# Editing a minibinder against a DUF892 family protein

The target was a DUF892 family protein from Paraflavitalea soli.

Target sequence: MQEMAAKQEDDLMLFFNNALKKMYWAEKNIERLLDQMHVEAFSINLKNTIEIHQLQTRRHIQRLEQVFKERELKPEGRFCEALKGLLNDAMVGFSDTVRKTRIRDVAISTCLLKITHYEMATYTMLIHMAQAIGWHAIVDLLHQNLAEEKEIVTELDRRPY

Starting binder: SARERYLARARRDFLRGLREIFADDDAARADPDLGEEEKAAADDEFEDRLFGLLEEYRRLQDR

The two are predicted to dock like this:
């Protein structure tokens, strides 16, 4: 009984560490993507949303680095197949639309909405694991990231066409 | 027009480059002999090629 519970917690810690590394890799690549999206966006409202997202993503990376520190892990990314797929879809959509047009804004918004929901799902999972283990400082950091992702989803959902 | 043909070529080159980047990355990750250092180098190469391709495509479209 005791040995099984300890093994299950160790497995949960390993799963958390891998998911944390994947989220870190994802956030760093999203930061680079947002720089390109900002240049290519047409509408001022979308540019403003991207600017907010750029600032928040930088803070998300910093809070994830603090989570690594709390875990006594070196901050390093791990390749994420889910984000790789989202990046591919985004790049194909960009090839199909003309820069600085309303239809390119649709492609950008679609990409950002999918990415943000992926991030929300991952942060939610990380929070649940950290809560189950009792890592309250880590839960607080991850909740700040999740709350900021929810703000971006709200801004993207308000877009009329 | 000449511009329409230019942009069409740029788009085809972009899509070809994209397929090559993803295929090369798939092949690298399928190699069972890669150590952690080689995997990290593969991640860096994928990222740099991908965003470099996007930046080049953007520059071509601005001409």
């Amino acid at each position: 009984m005791q040995e099984m519970a300890a093994k299950q917690e160790d497995d949960l810690m390993l799963f958390f560490n891998n998911a944390l590394k994947k989220m870190y890799w994802a956030e760093k690549n999203i930061e680079r993507l947002l720089d390109q999206m900002h240049v290519e966006a047409f509408s001022i409202n979308l540019k403003n949303t991207i600017e907010i997202h750029q600032l928040q993503t930088r803070r998300h990376i910093q809070r994830l680095e603090q989570v690594f520190k709390e875990r006594e892990l070196k901050p390093e990314g791990r390749f994420c197949e889910a984000l790789k797929g989202l990046l591919n879809d985004a790049m194909v959509g960009f090839s199909d639309t003309v820069r600085k047009t309303r239809i390119r804004d649709v492609a950008i918004s679609t990409c950002l909405l999918k990415i943000t929901h992926y991030e929300m799902a991952t942060y939610t999972m990380l929070i649940h694991m950290a809560q189950a283990i009792g890592w309250h400082a880590i839960v607080d950091l991850l909740h700040q990231n999740l709350a900021e992702e929810k703000e971006i989803v709200t801004e993207l959902d308000r877009r009329p066409y | 027009s000449a511009r329409e043909r230019y942009l069409a070529r740029a788009r085809r080159d972009f899509l070809r480059g994209l397929r090559e980047i993803f295929a090369d990355d798939d092949a690298a990750r399928a190699d069972p002999d890669l150590g952690e250092e080689e995997k990290a180098a593969a991640d860096d190469e994928f990222e740099d090629r991908l965003f470099g391709l996007l930046e080049e495509y953007r520059r071509l479209q601005d001409r």

All structures and binding outcomes here were predicted by computer, not measured.

## Round 1: Phe22 to Asp and Asp62 to Trp

With Phe22 to Asp in the binder's first helix and Asp62 to Trp in its second, predicted binding dropped. Neither the starting design nor this variant could be placed reliably on the target, so contacts offered no explanation.

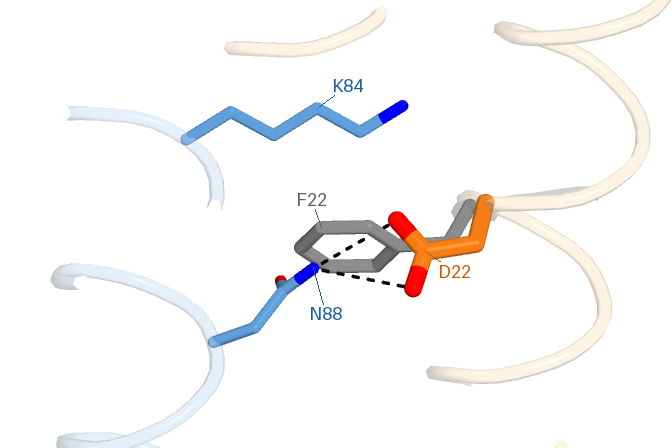
Phe22 to Asp, with the old side chain in gray, the new one in orange, and target Lys84 and Asn88 in blue. Here and below, any dashes link polar atoms that lie close in one sampled model; the text follows the consensus of the predictions, so the two can differ.

## Round 2: Phe22 to Gln

The Phe22 to Gln variant was predicted to perform worse than the running best, still the starting design. Placement remained uncertain, though both rounds hinted that position 22 preferred a ring to a smaller polar group.

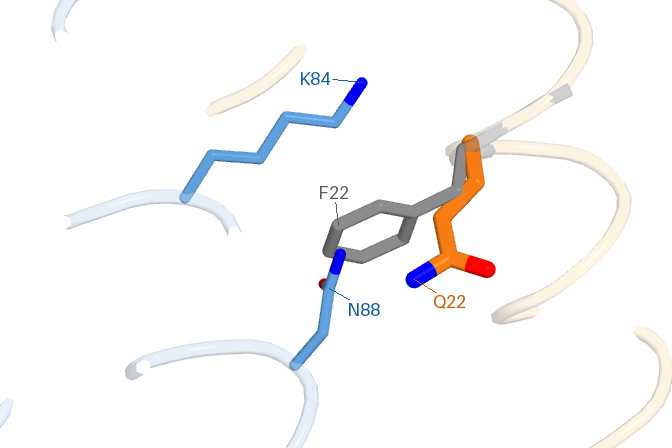
Phe22 to Gln, with target Lys84 and Asn88.

## Round 3: Glu47 to Ala and Leu54 to Ala

Following Glu47 to Ala and Leu54 to Ala, computed affinity increased, and the pair was carried forward. The binder now had a credible placement, with Ala54 against target Met91 and Ala47 grazing target Asn29 and Arg32. Trimming the second helix may have let it settle, but neither edit could be credited alone.

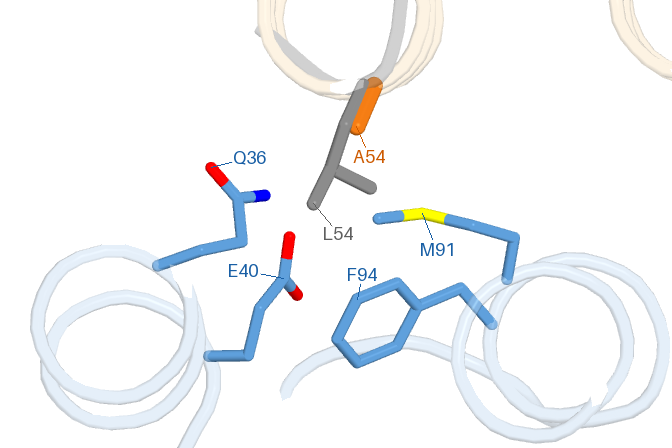
Leu54 to Ala, with target Gln36, Glu40, Met91 and Phe94.

## Round 4: Arg29 to Ile

Arg29 to Ile lowered predicted affinity relative to the running best. The binder's arginine had rested against target Phe79, despite a like charge nearby on target Lys84. With isoleucine the placement became uncertain, suggesting that arginine's long reach outweighed any repulsion.

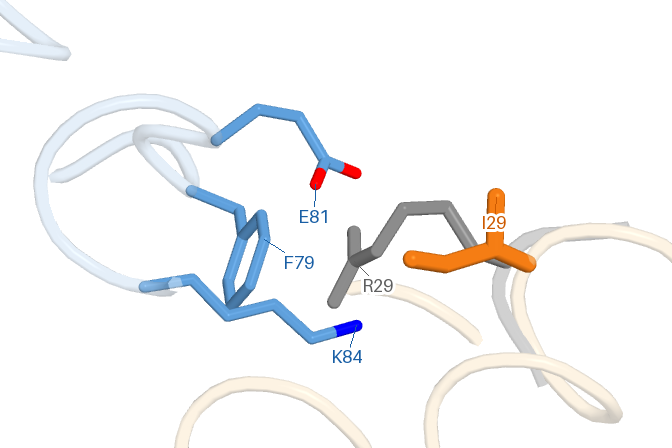
Arg29 to Ile, with target Phe79, Glu81 and Lys84.

## Round 5: Phe51 to Thr

What Phe51 to Thr did to modelled binding was reduce it sharply. From the second helix, the ring had lain against target Asn29, Arg32, Leu33 and Met91. Small, polar threonine probably could not fill that space, and the binder no longer docked convincingly.

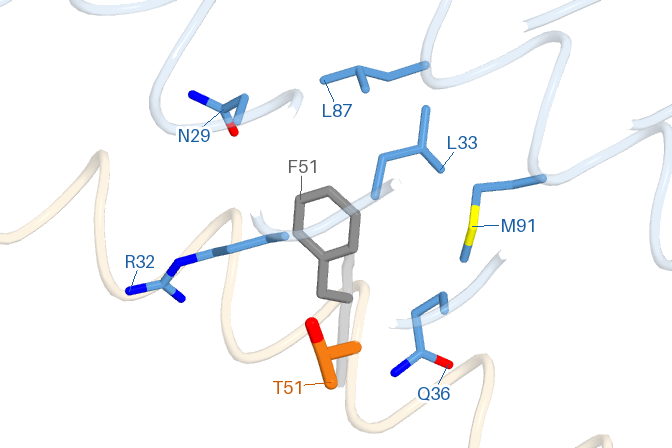
Phe51 to Thr, with target Asn29, Arg32, Leu33 and Met91.

## Round 6: Leu15 to His

For the Leu15 to His variant, the predicted strength of binding stayed about the same. Histidine kept leucine's contact with target Ser95 and added a hydrogen bond to it, perhaps only repaying the cost of shedding water. Leu15 stayed in the running best.

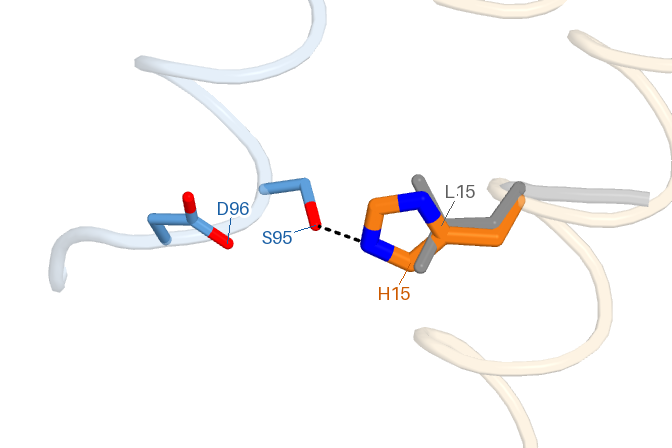
Leu15 to His, with target Ser95 and Asp96.

## Round 7: Phe51 to Leu

When Phe51 to Leu was tried, predicted binding fell steeply. As with threonine, no dependable placement remained. Leucine is hydrophobic too, so the patch around target Leu33 and Met91 seemed to need the ring's size and flat shape as well.

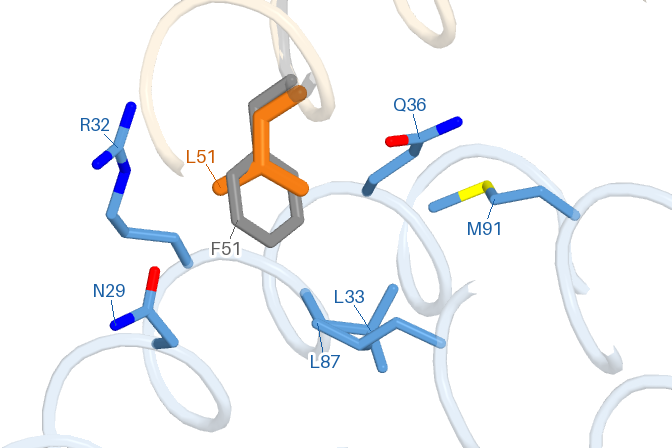
Phe51 to Leu, with target Asn29, Arg32, Leu33 and Met91.

## Round 8: Phe22 to Tyr

The Phe22 to Tyr variant performed far better than the running best in the predictions, and replaced it. Tyrosine preserved the ring's contacts with target Lys84 and Asn88 and added hydrogen bonding to the backbone there. The ring probably held the new hydroxyl just where it could bond.

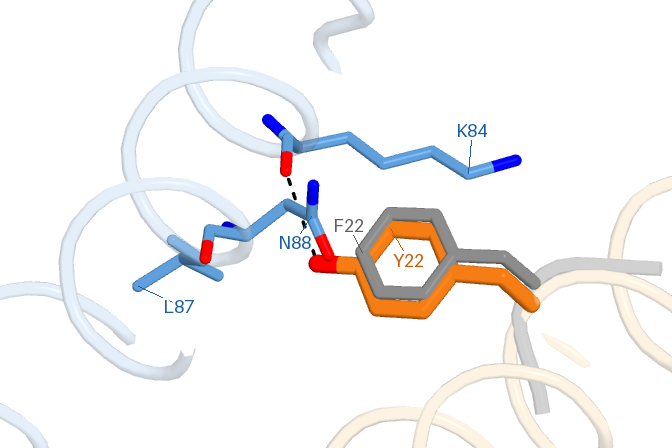
Phe22 to Tyr, with target Lys84, Leu87 and Asn88.

## Round 9: Leu15 to Phe

After Leu15 to Phe, expected affinity decreased greatly. Phenylalanine still touched target Ser95, but binder Arg11 lost its close fit against that serine. Since histidine had been tolerated, the larger, nonpolar ring may have crowded this spot.

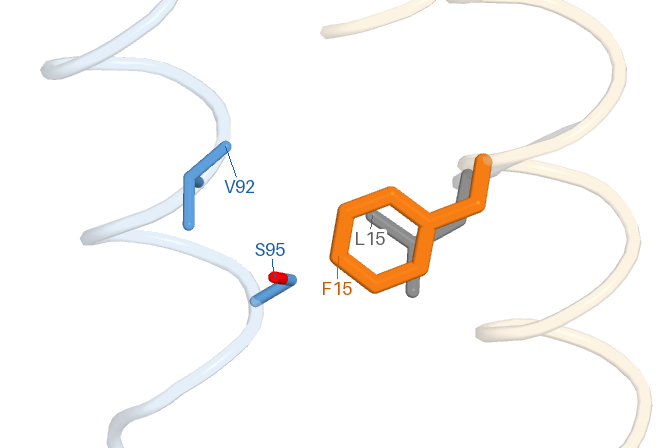
Leu15 to Phe, with target Val92 and Ser95.

## Round 10: Arg11 to Asn and Glu55 to Asp

Together, Arg11 to Asn and Glu55 to Asp left predicted affinity roughly unchanged and were not kept. Asn11 gave up arginine's salt bridge with target Asp96, but retained the hydrogen bond to target Ser95's backbone and added one to its side chain. Asp55 hydrogen-bonded to target Gln36, which glutamate had only brushed. Gains and losses may have cancelled.

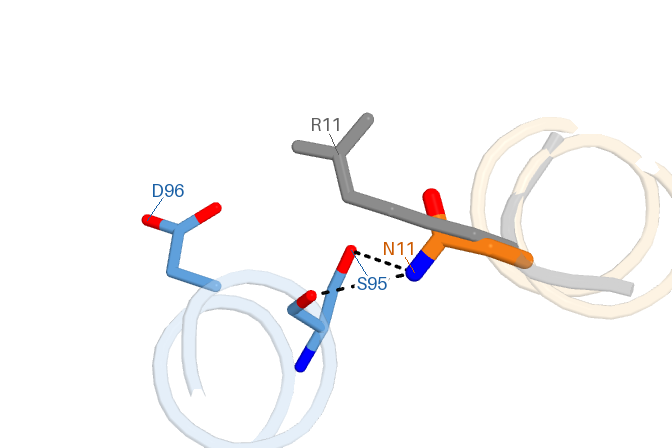
Arg11 to Asn, with target Ser95 and Asp96.

## Round 11: Tyr22 to His

The computed effect of Tyr22 to His was to reduce binding. Histidine still met target Lys84 and Asn88 and hydrogen-bonded to the latter, but the backbone bonding disappeared, as did binder Leu18's contact with target Met91. The shorter ring apparently could not match tyrosine's reach.

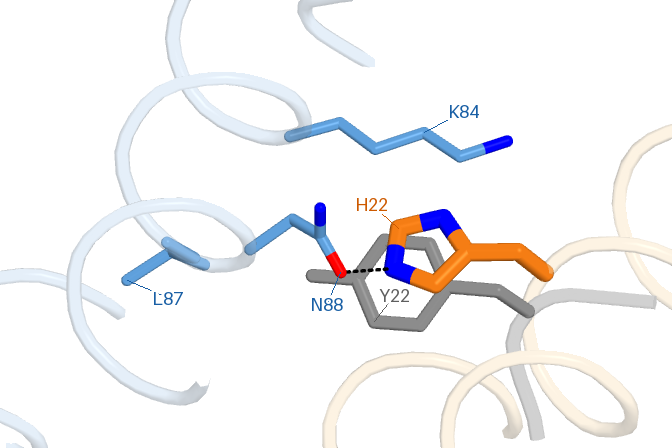
Tyr22 to His, with target Lys84, Leu87 and Asn88.

## Round 12: Arg11 to Lys

With Arg11 to Lys, modelled binding strength held about level, and arginine was retained. Lysine kept the contact with target Ser95 and the salt bridge with target Asp96, but lost the backbone hydrogen bond, which therefore seemed dispensable.

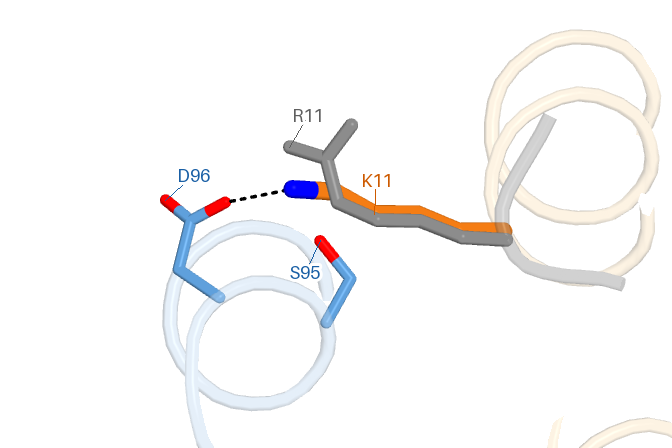
Arg11 to Lys, with target Ser95 and Asp96.

## Round 13: Ala47 to Val and Glu55 to Arg

On trying Ala47 to Val with Glu55 to Arg, binding dropped in the prediction. Valine made fuller contact than alanine, meeting target Trp25, Asn29 and Arg32, but binder Phe46 lost touch with that tryptophan. Arg55 also put a positive charge beside target Arg32. Crowding, repulsion or both could have been responsible.

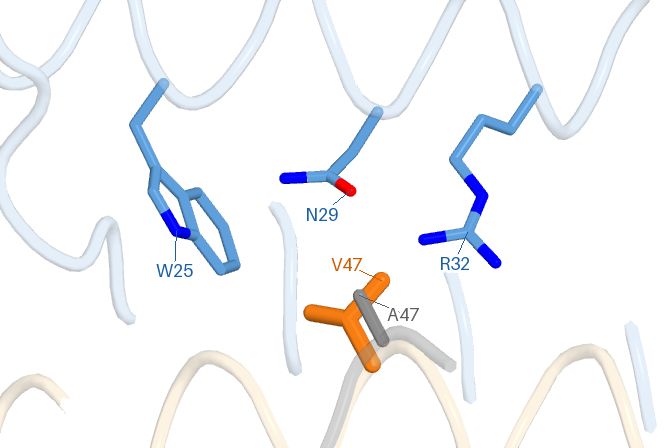
Ala47 to Val, with target Trp25, Asn29 and Arg32.

## Round 14: Asp25 to His

The Asp25 to His variant was predicted to outperform the running best, and the edit was carried forward. Aspartate had touched target Phe79 and formed a salt bridge with target Lys84. Histidine lay against both and hydrogen-bonded to the lysine, while binder Arg29 no longer sat close to that like charge. Better packing and less repulsion plausibly outweighed the lost salt bridge.

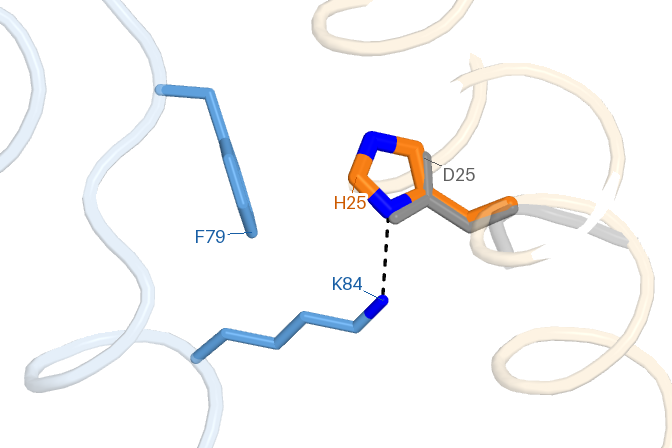
Asp25 to His, with target Phe79 and Lys84.

## Round 15: Leu15 to Phe

Following Leu15 to Phe, now alongside His25, predicted affinity decreased, though less steeply than in round 9. Both side chains touched target Ser95 and no contact was lost elsewhere, so the contacts did not explain the drop.

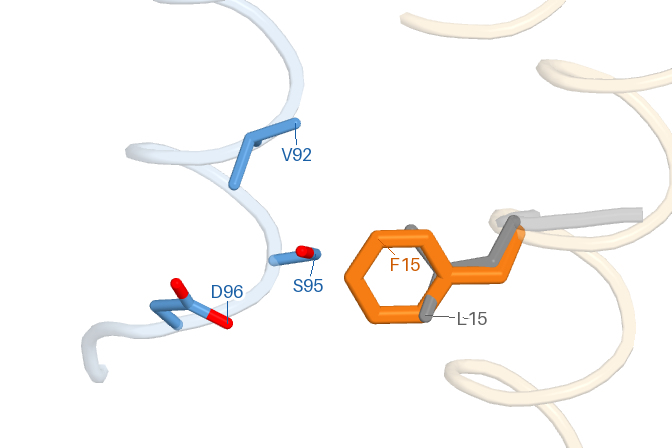
Leu15 to Phe, with target Val92, Ser95 and Asp96.

## Round 16: Asp43 to Arg

Asp43 to Arg lowered computed affinity substantially. Aspartate, in the second helix, had rested on target Phe79. Arginine kept that contact and reached target Arg78 and the backbone of Gly77. Binder Arg29 gained a salt bridge with target Glu81 but again approached target Lys84, while distant binder Tyr57 lost target Ser95. The long, positive side chain may have shifted the whole binder, costing more than its new contacts earned.

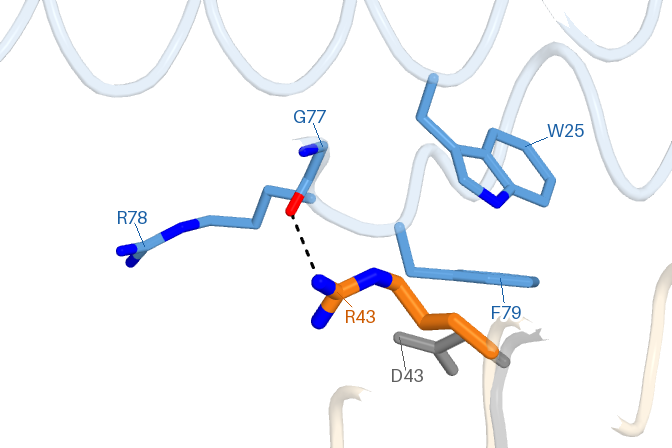
Asp43 to Arg, with target Gly77, Arg78 and Phe79.

## What this target wants from a binder

The best design came from round 14 and carried Phe22 to Tyr, Asp25 to His, Glu47 to Ala and Leu54 to Ala. It was predicted to bind far better than the start, with a confidently modelled interface.

Final binder: SARERYLARARRDFLRGLREIYADHDAARADPDLGEEEKAAADDEFADRLFGLAEEYRRLQDR

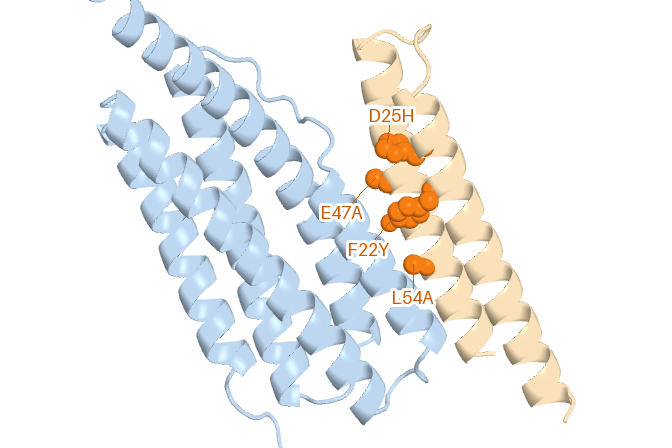
The final complex, with the target in pale blue, the binder in pale orange, and side chains that differ from the start as orange spheres.

The predictions favored a hydrophobic center on target Met91, supplied by binder Phe14, Leu18, Leu50, Phe51 and Ala54. Position 51 needed its aromatic ring, while small side chains at 47 and 54 helped as a pair.

Around target Phe79, Lys84 and Asn88, they favored rings that also hydrogen-bond, above all binder Tyr22 and then His25, with long Arg29 and short Asp43 flanking the phenylalanine. Binder Asp26, Asp48 and Asp62 formed salt bridges with target Lys84, Arg32 and Arg99, respectively, though none was tested alone. Near target Ser95 there was more freedom, with arginine or lysine at binder position 11 and leucine or histidine at 15.

The predictions disfavored smaller residues at binder positions 22 and 51, phenylalanine at 15, isoleucine at 29, arginine at 43, and Val47 combined with Arg55.